Mutational analysis of a minibinder against the MscS channel

The starting design was a 67-residue minibinder whose two helices, joined by a loop, lay across a largely β-stranded surface of the target, an MscS mechanosensitive ion channel from a mine drainage metagenome.

Target sequence: MSNIFGAVVVYMDQPFKVGEWIVLPQLNISGTVEHIGWRSTKVRAFDTRPYYVPNNIFNTNVVQTPPRMQARRIDQTVPVRYSDADRLPVILSELRAFIHNHPNVDHNQSEMIYFTNYGPHSLDILVYCFAATTQWGESLAVQEDVLLNTARIIRRNGGELALPITRVQMQTMPPDGSSVAEAPVPAG

Starting binder sequence: SPPFSELFRRFLAQKKRDLNQMLRQLMEMAENQGFGPDNPQFQRMLRQFEEMQEDMLRELREFLARQ

Predicted starting complex, target first:
């Protein structure tokens, strides 16, 4: 019975298709799916050996699909203003809740939403998760939805996205030297 | 953005490099080695990463508050 349900889940959810490269790291299996049967899935390893994987394994183990993982990956750096530093804990908490409750995010994959970097103009939040869909176009729609709601969450908490500051084009008349540093004493 | 002292900048630069290395390892585990979010090795590295990024954020916020 569990193998029949496993076959239905694989077929209906299509976490992988016939012809696709998959990896089952715990079983040390990497190869191309040749057939999805009622009890098992045939995976042809690159050394040409066939593996018959019971379908219930796909319900309880991580299946890596290298091309589909990249297509589903949401890996965005979200720049927030330095003046919003005190809002970051609340922004991160709300963003984590949003991602964790998102119906189109794959919750069997990693969700990493953290302050990870700072730059000359921004404090950077990582938003890293995977769309639940295996189709690239639908994955882009999920990515867009995540990005738009990230901006909303930031603004709802009084923050704003940081914009890069390009070089000041006109520095010919600084008021008191606040924007132009004099050259240092020559070192040689 | 506010300027940082050279000492503070060097301190944050080291934490930033360590965080970036840990983050790349976590992503590699999740994407190419098939470690799921429930894997104990993944979770141990993730907790170390969380601790370090929380420390970096706390120190940055304390520095900015003194400005």
């Amino acid at each position: 019975m569990s193998n029949i349900f496993g076959a239905v889940v694989v077929y209906m959810d299509q976490p992988f298709k016939v012809g696709e490269w998959i990896v089952l790291p715990q079983l040390n299996i990497s190869g191309t799916v040749e057939h999805i049967g009622w009890r098992s899935t045939k995976v042809r390893a690159f050394d040409t050996r066939p593996y018959y994987v019971p379908n219930n394994i796909f319900n309880t183990n991580v299946v890596q699909t290298p091309p589909r993982m990249q297509a589903r990956r949401i890996d965005q750096t979200v720049p927030v203003r330095y003046s919003d530093a005190d809002r970051l804990p609340v922004i991160l908490s709300e963003l984590r809740a949003f991602i964790h409750n998102h119906p189109n995010v794959d919750h069997n994959q990693s969700e990493m939403i953290y302050f990870t970097n700072y730059g000359p103009h921004s404090l950077d939040i990582l938003v890293y998760c995977f769309a639940a869909t295996t189709q690239w176009g639908e994955s882009l729609a999920v990515q867009e939805d995540v990005l738009l709601n990230t901006a909303r969450i930031i603004r709802r908490n009084g923050g704003e996205l940081a914009l890069p500051i390009t070089r000041v084009q006109m520095q010919t008349m600084p008021p008191d030297g606040s924007s132009v540093a004099e050259a240092p004493v020559p070192a040689g | 953005s506010p300027p940082f002292s050279e000492l503070f900048r060097r301190f944050l630069a080291q934490k930033k490099r360590d965080l970036n290395q840990m983050l790349r390892q976590l992503m590699e585990m999740a994407e190419n080695q098939g470690f799921g979010p429930d894997n104990p090795q993944f979770q141990r590295m993730l907790r170390q990463f969380e601790e370090m990024q929380e420390d970096m954020l706390r120190e940055l916020r304390e520095f900015l508050a003194r400005q």

In helix 1, Leu23, Leu26 and Met27 covered target Met112, Leu126 and Tyr128, while Glu31 formed a salt bridge with target Arg73. Helix 2 ran over target Tyr114 and Phe115 toward Tyr82. All structures and binding outcomes here are computed predictions, with no experimental measurements behind them. Each mutant was made from, and compared with, the running best, initially the starting design.

1. Introduced into the running best, Leu26Val produced a large loss in predicted binding. Leu26, in helix 1, had rested against target Met112, and the mutant could not be placed reliably on the target. Valine is shorter and less suited to helices, so it may have weakened both contact and fold.

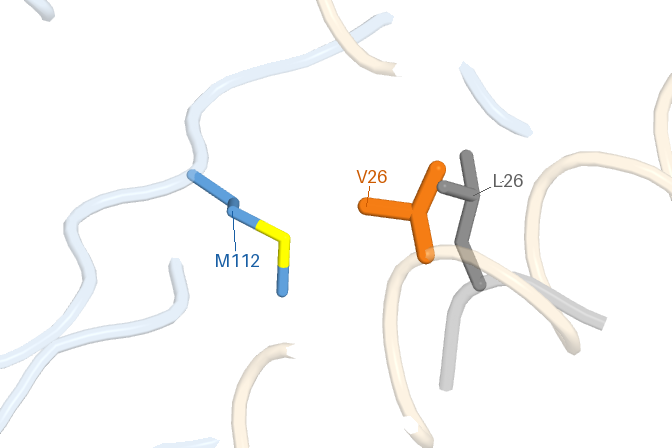
Leu26Val beside target Met112, with the old side chain gray, the new one orange and target residues blue. Only one of the repeated predictions is pictured each time, with dashes for its possible hydrogen bonds; a bond that most other predictions lack is treated as absent in the text.

2. Glu54Asp amounted to a large predicted setback. Glu54, in helix 2, had no persistent target contact, yet the mutant lacked a dependable binding mode. The contacts do not explain this, although aspartate's lower helix propensity might.

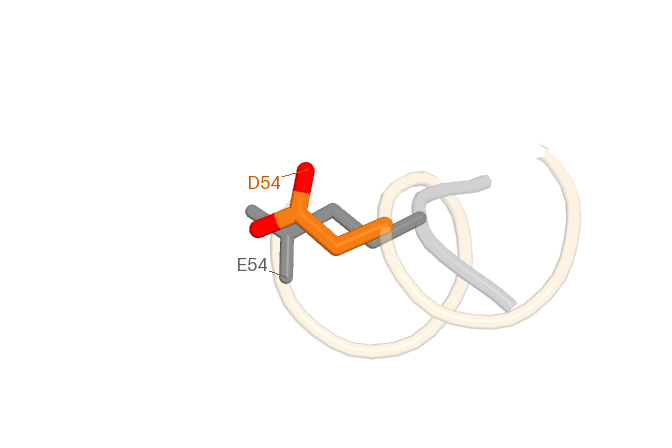
Glu54Asp, with no target residue near enough to be drawn.

3. In the Leu46Ile mutant, modelled binding was far weaker than in the running best. Leu46, in helix 2, had bridged target Met112 and Tyr114, and no convincing complex emerged with isoleucine. Since the two residues are isomers, shape probably mattered more than hydrophobicity.

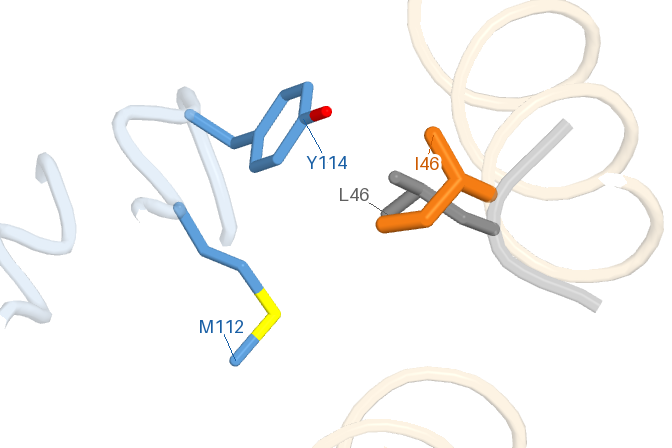
Leu46Ile with target Met112 and Tyr114.

4. Leu60Phe was a loss for predicted binding. The leucine, in helix 2, had touched target Phe115 and Leu123; phenylalanine kept Leu123 but exchanged Phe115 for Tyr82. The binder shifted and its Met56 lost target Tyr118, suggesting that the ring was too bulky for the original fit.

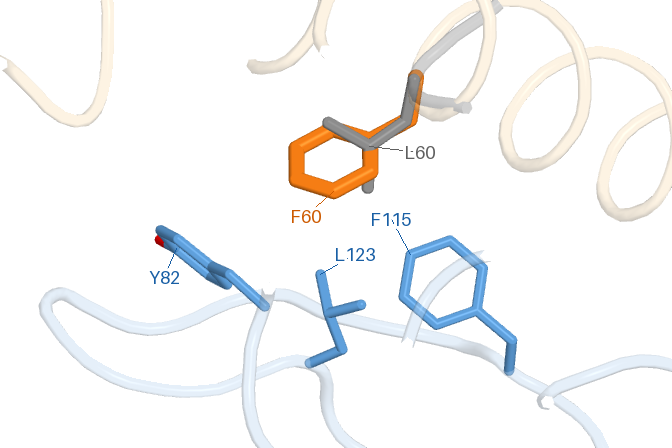
Leu60Phe among target Tyr82, Phe115 and Leu123.

5. Ala30Ser/Glu50Met registered a large computed regression from the running best. Ala30, in helix 1, had only grazed the target around Ser110, whereas Glu50, in helix 2, had packed against and hydrogen-bonded to target Tyr114. The mutant had no reliable placement. Added polarity at position 30 or the lost hydrogen bond could have been responsible.

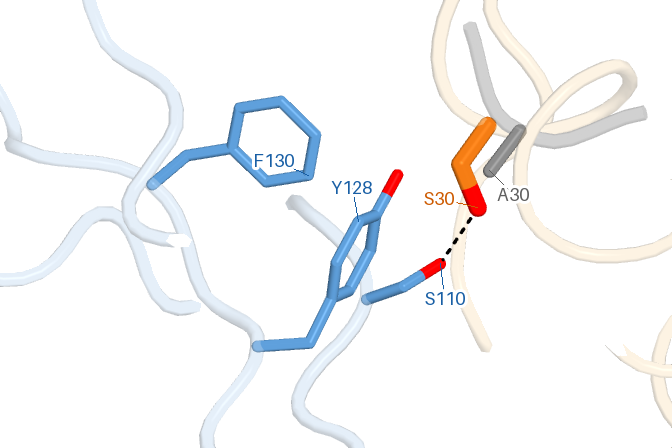
Ala30Ser near target Ser110, Tyr128 and Phe130.

6. Introduced into the running best, Ala13Glu produced a gain in predicted binding. Ala13, in helix 1, had scarcely reached target Tyr118. Glutamate hydrogen-bonded to it through its side chain, alongside a backbone hydrogen bond, and binder Gln53 gained contact with target Phe115. The longer, polar side chain plausibly secured this end of the helix. This mutant became the running best.

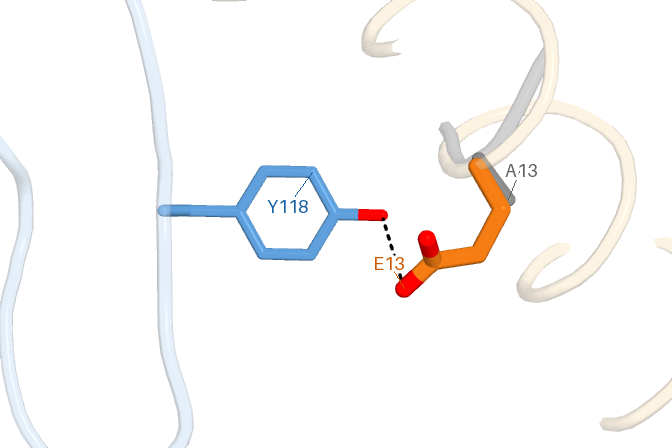
Ala13Glu beside target Tyr118.

7. Ala30Val/Arg61Ile amounted to a predicted improvement. Valine turned alanine's glancing contact into packing against target Ser110 and Phe130, although binder Glu31 lost its contact with the latter. In helix 2, isoleucine gave up arginine's salt bridge to target Asp86, kept target Ala85 and, together with binder Leu57, reached target Pro89. Better nonpolar packing at either site could explain the gain. Both mutations were carried forward.

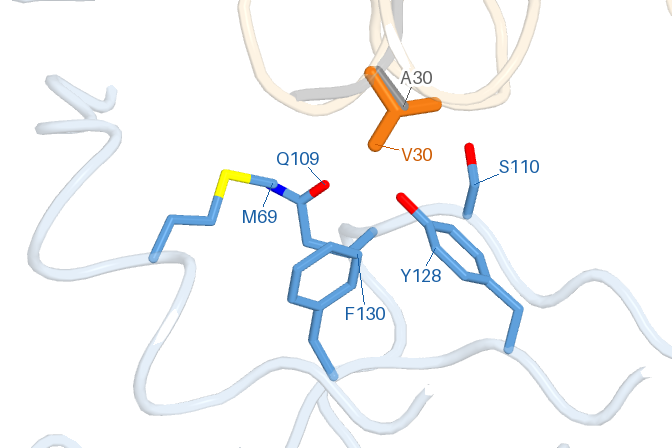
Ala30Val near target Ser110, Tyr128 and Phe130, with the old binder superimposed on the new pose.

8. In the Phe35Gln/Met56Val mutant, modelled binding was weaker than in the running best. Loop position 35 had no lasting target contact before or after. Met56, in helix 2, had spanned target Phe115 and Tyr118, but valine reached only Phe115. Lost reach is a plausible cause, though an effect on the loop cannot be excluded.

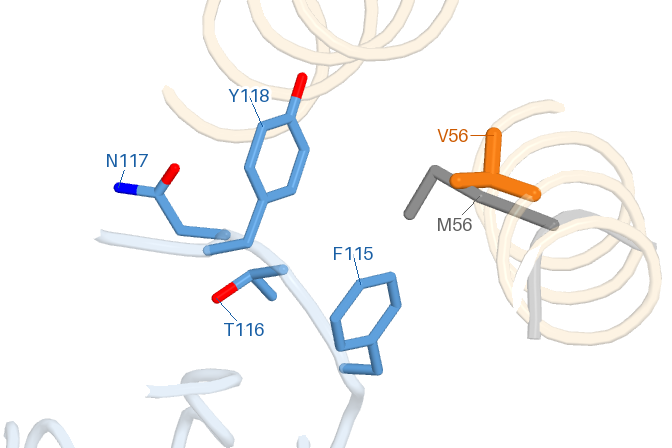
Met56Val with target Phe115, Thr116, Asn117 and Tyr118.

9. Ile61Ser was a loss for predicted binding. Isoleucine had lain against target Ala85 and Pro89, and the small, polar serine held neither. This single mutation supported the value of nonpolar packing at position 61.

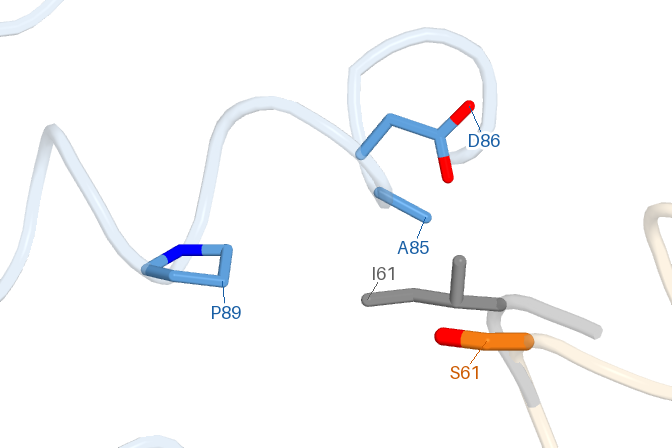
Ile61Ser near target Ala85, Asp86 and Pro89.

10. Phe42Gln/Leu64Ile registered a large computed regression. At opposite ends of helix 2, Phe42 had contacted target Ser110 and Leu64 target Tyr82. No trustworthy complex was obtained, and the effect of removing the ring could not be separated from that of reshaping the leucine.

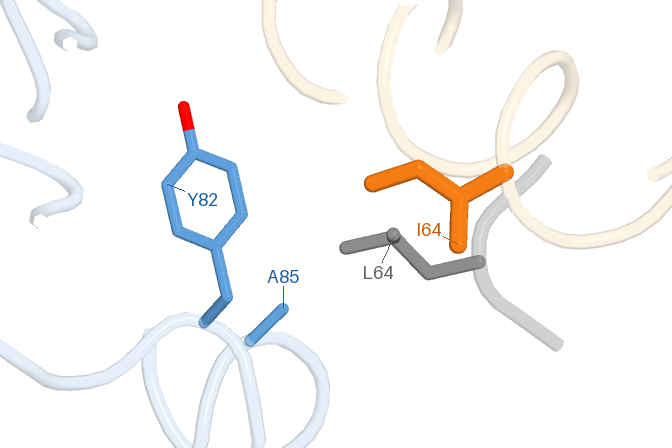
Leu64Ile near target Tyr82 and Ala85, with the mutant superimposed on the earlier pose.

11. Introduced into the running best, Phe42Glu produced a large loss in predicted binding. A carboxylate replaced the ring that had met target Ser110, and the binder again lacked a definite placement. Both polar replacements were consistent with a need for hydrophobic bulk here, perhaps partly to support the binder's own fold.

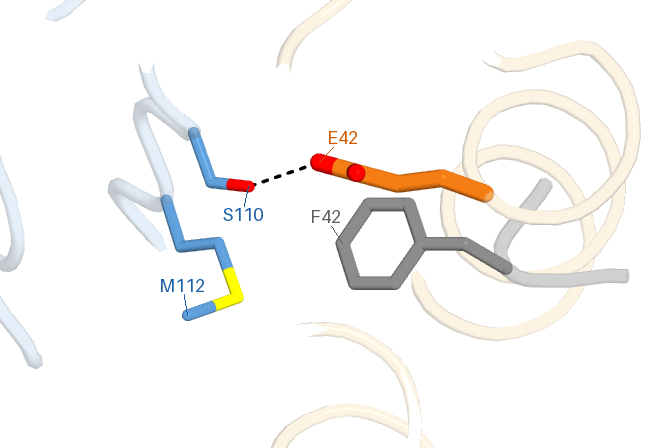
Phe42Glu with target Ser110 and Met112.

12. Gly34Thr amounted to a large predicted setback. This loop glycine had brushed target Val23, Pro25 and Gln64, whereas threonine made no stable contact. Binder Pro37 lost target Gln109 and binder Phe42 lost target Ser110, although contacts appeared elsewhere, including a hydrogen bond from Lys16 to target Asn117. A branched side chain may have distorted the turn.

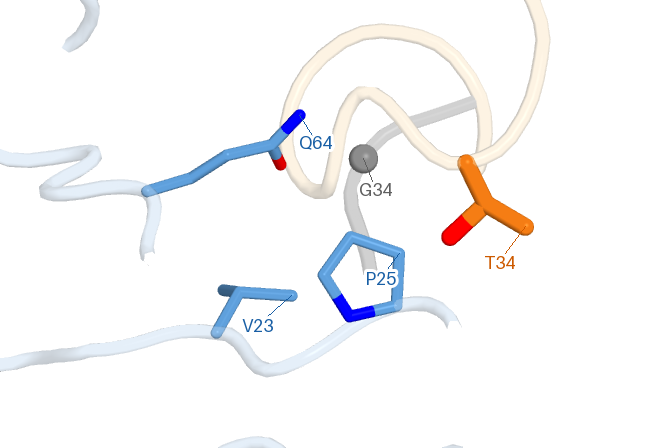
Gly34Thr near target Val23, Pro25 and Gln64.

13. In the Glu13Ala/Met27Arg mutant, modelled binding was about as strong as in the running best. Alanine retained only the backbone hydrogen bond to target Tyr118. In helix 1, arginine kept methionine's contact with target Tyr128, lost target Leu126 and formed a salt bridge with target Asp75, which also lay near the like-charged binder Glu31. Gains and losses may have cancelled, and neither mutation was retained.

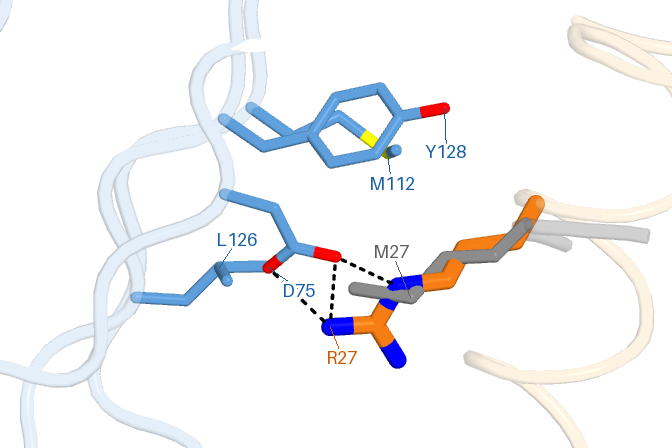
Met27Arg among target Asp75, Met112, Leu126 and Tyr128.

14. Val30Phe/Asn32Trp was a large loss for predicted binding. In helix 1, Phe30 added target Gln109 to valine's contacts, and Trp32 met target Trp21 as asparagine had. However, binder Leu12, Leu26 and Phe42 lost interactions with target Tyr118, Met112 and Ser110, respectively. One or both rings may have propped the binder away from the surface.

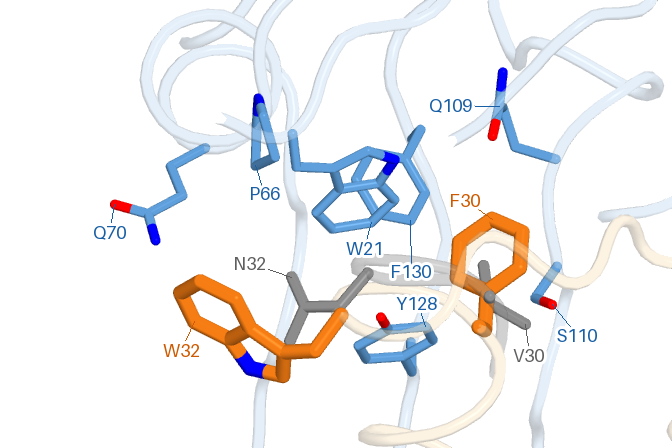
Val30Phe/Asn32Trp with target residues including Trp21, Gln109, Ser110 and Phe130.

15. Asn32Gln registered essentially no computed change from the running best. Asparagine had touched target Trp21, while the longer glutamine found no regular partner, suggesting that this contact contributed little. Asn32 was kept.

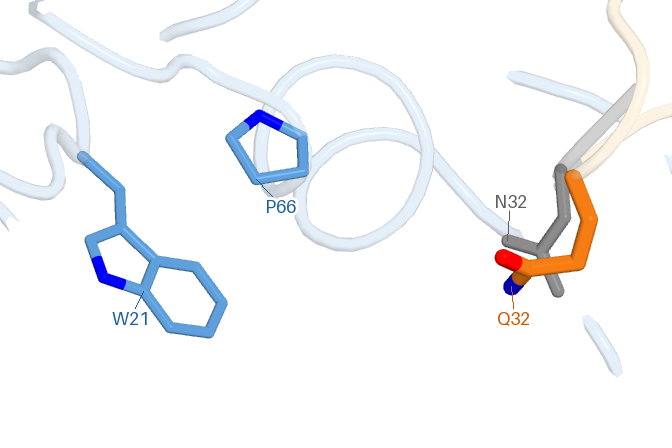
Asn32Gln near target Trp21 and Pro66.

16. Introduced into the running best, Gln53Ser produced a gain in predicted binding. Gln53, in helix 2, had leaned on target Tyr114; serine instead hydrogen-bonded to the backbone of target Phe115. A short hydroxyl side chain probably suited this close approach to the strand. The binder's amino terminus also gained contacts with target Pro120 and Tyr118, while Leu12 and Lys16 lost hydrogen bonds to that tyrosine and Leu23 lost target Thr116. This mutant became the running best.

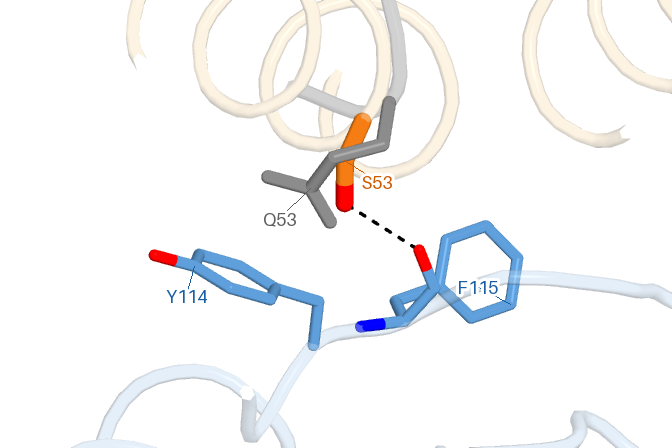
Gln53Ser with target Tyr114 and Phe115.

17. Gly34Ala amounted to a large predicted setback. In the running best, Gly34 made a backbone hydrogen bond to target Gln64. Alanine lost it, and the distant binder residues Ser1 and Pro2 released target Pro120 and Tyr82. Together with Gly34Thr, this suggested that the turn needed glycine's small size or backbone freedom.

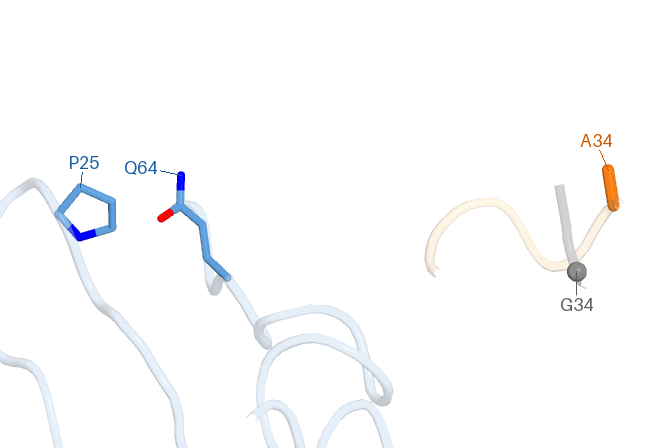
Gly34Ala near target Pro25 and Gln64.

The best design overall was mutant 16, which carried Ala13Glu/Ala30Val/Gln53Ser/Arg61Ile. Its predicted binding was far better than that of the starting design, and its interface was modelled with confidence.

Final binder sequence: SPPFSELFRRFLEQKKRDLNQMLRQLMEMVENQGFGPDNPQFQRMLRQFEEMSEDMLRELIEFLARQ

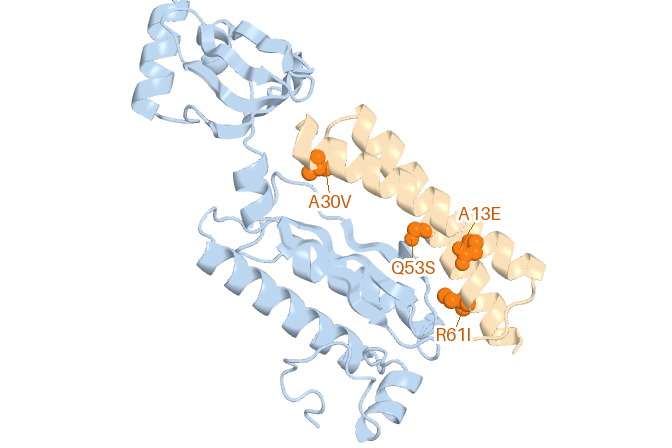
The final complex, with the target pale blue, the binder pale orange and the side chains that differ from the start as orange spheres.

For this target, the predictions favored a closely fitted, mostly nonpolar face. Leu26 and Leu46 covered target Met112, Phe42 met target Ser110, and Met56, Leu57 and Leu60 lined the patch around target Phe115 and Leu123. Position 61 favored a hydrophobic side chain against target Ala85 and Pro89. Valine appeared to suit position 30, although that site was only ever changed alongside another. Polar groups were favored where they had specific partners: Glu13 with target Tyr118, and Ser53 with the backbone of target Phe115. Glu31, never mutated, kept its salt bridge with target Arg73.

The predictions disfavored β-branched replacements for Leu26 and Leu46, an aromatic ring at position 60, glutamate at 42, serine at 61 and paired aromatic residues at 30 and 32. They also favored keeping Gly34 in the turn and Glu54 in helix 2, where even small changes were costly despite little or no packing against the target.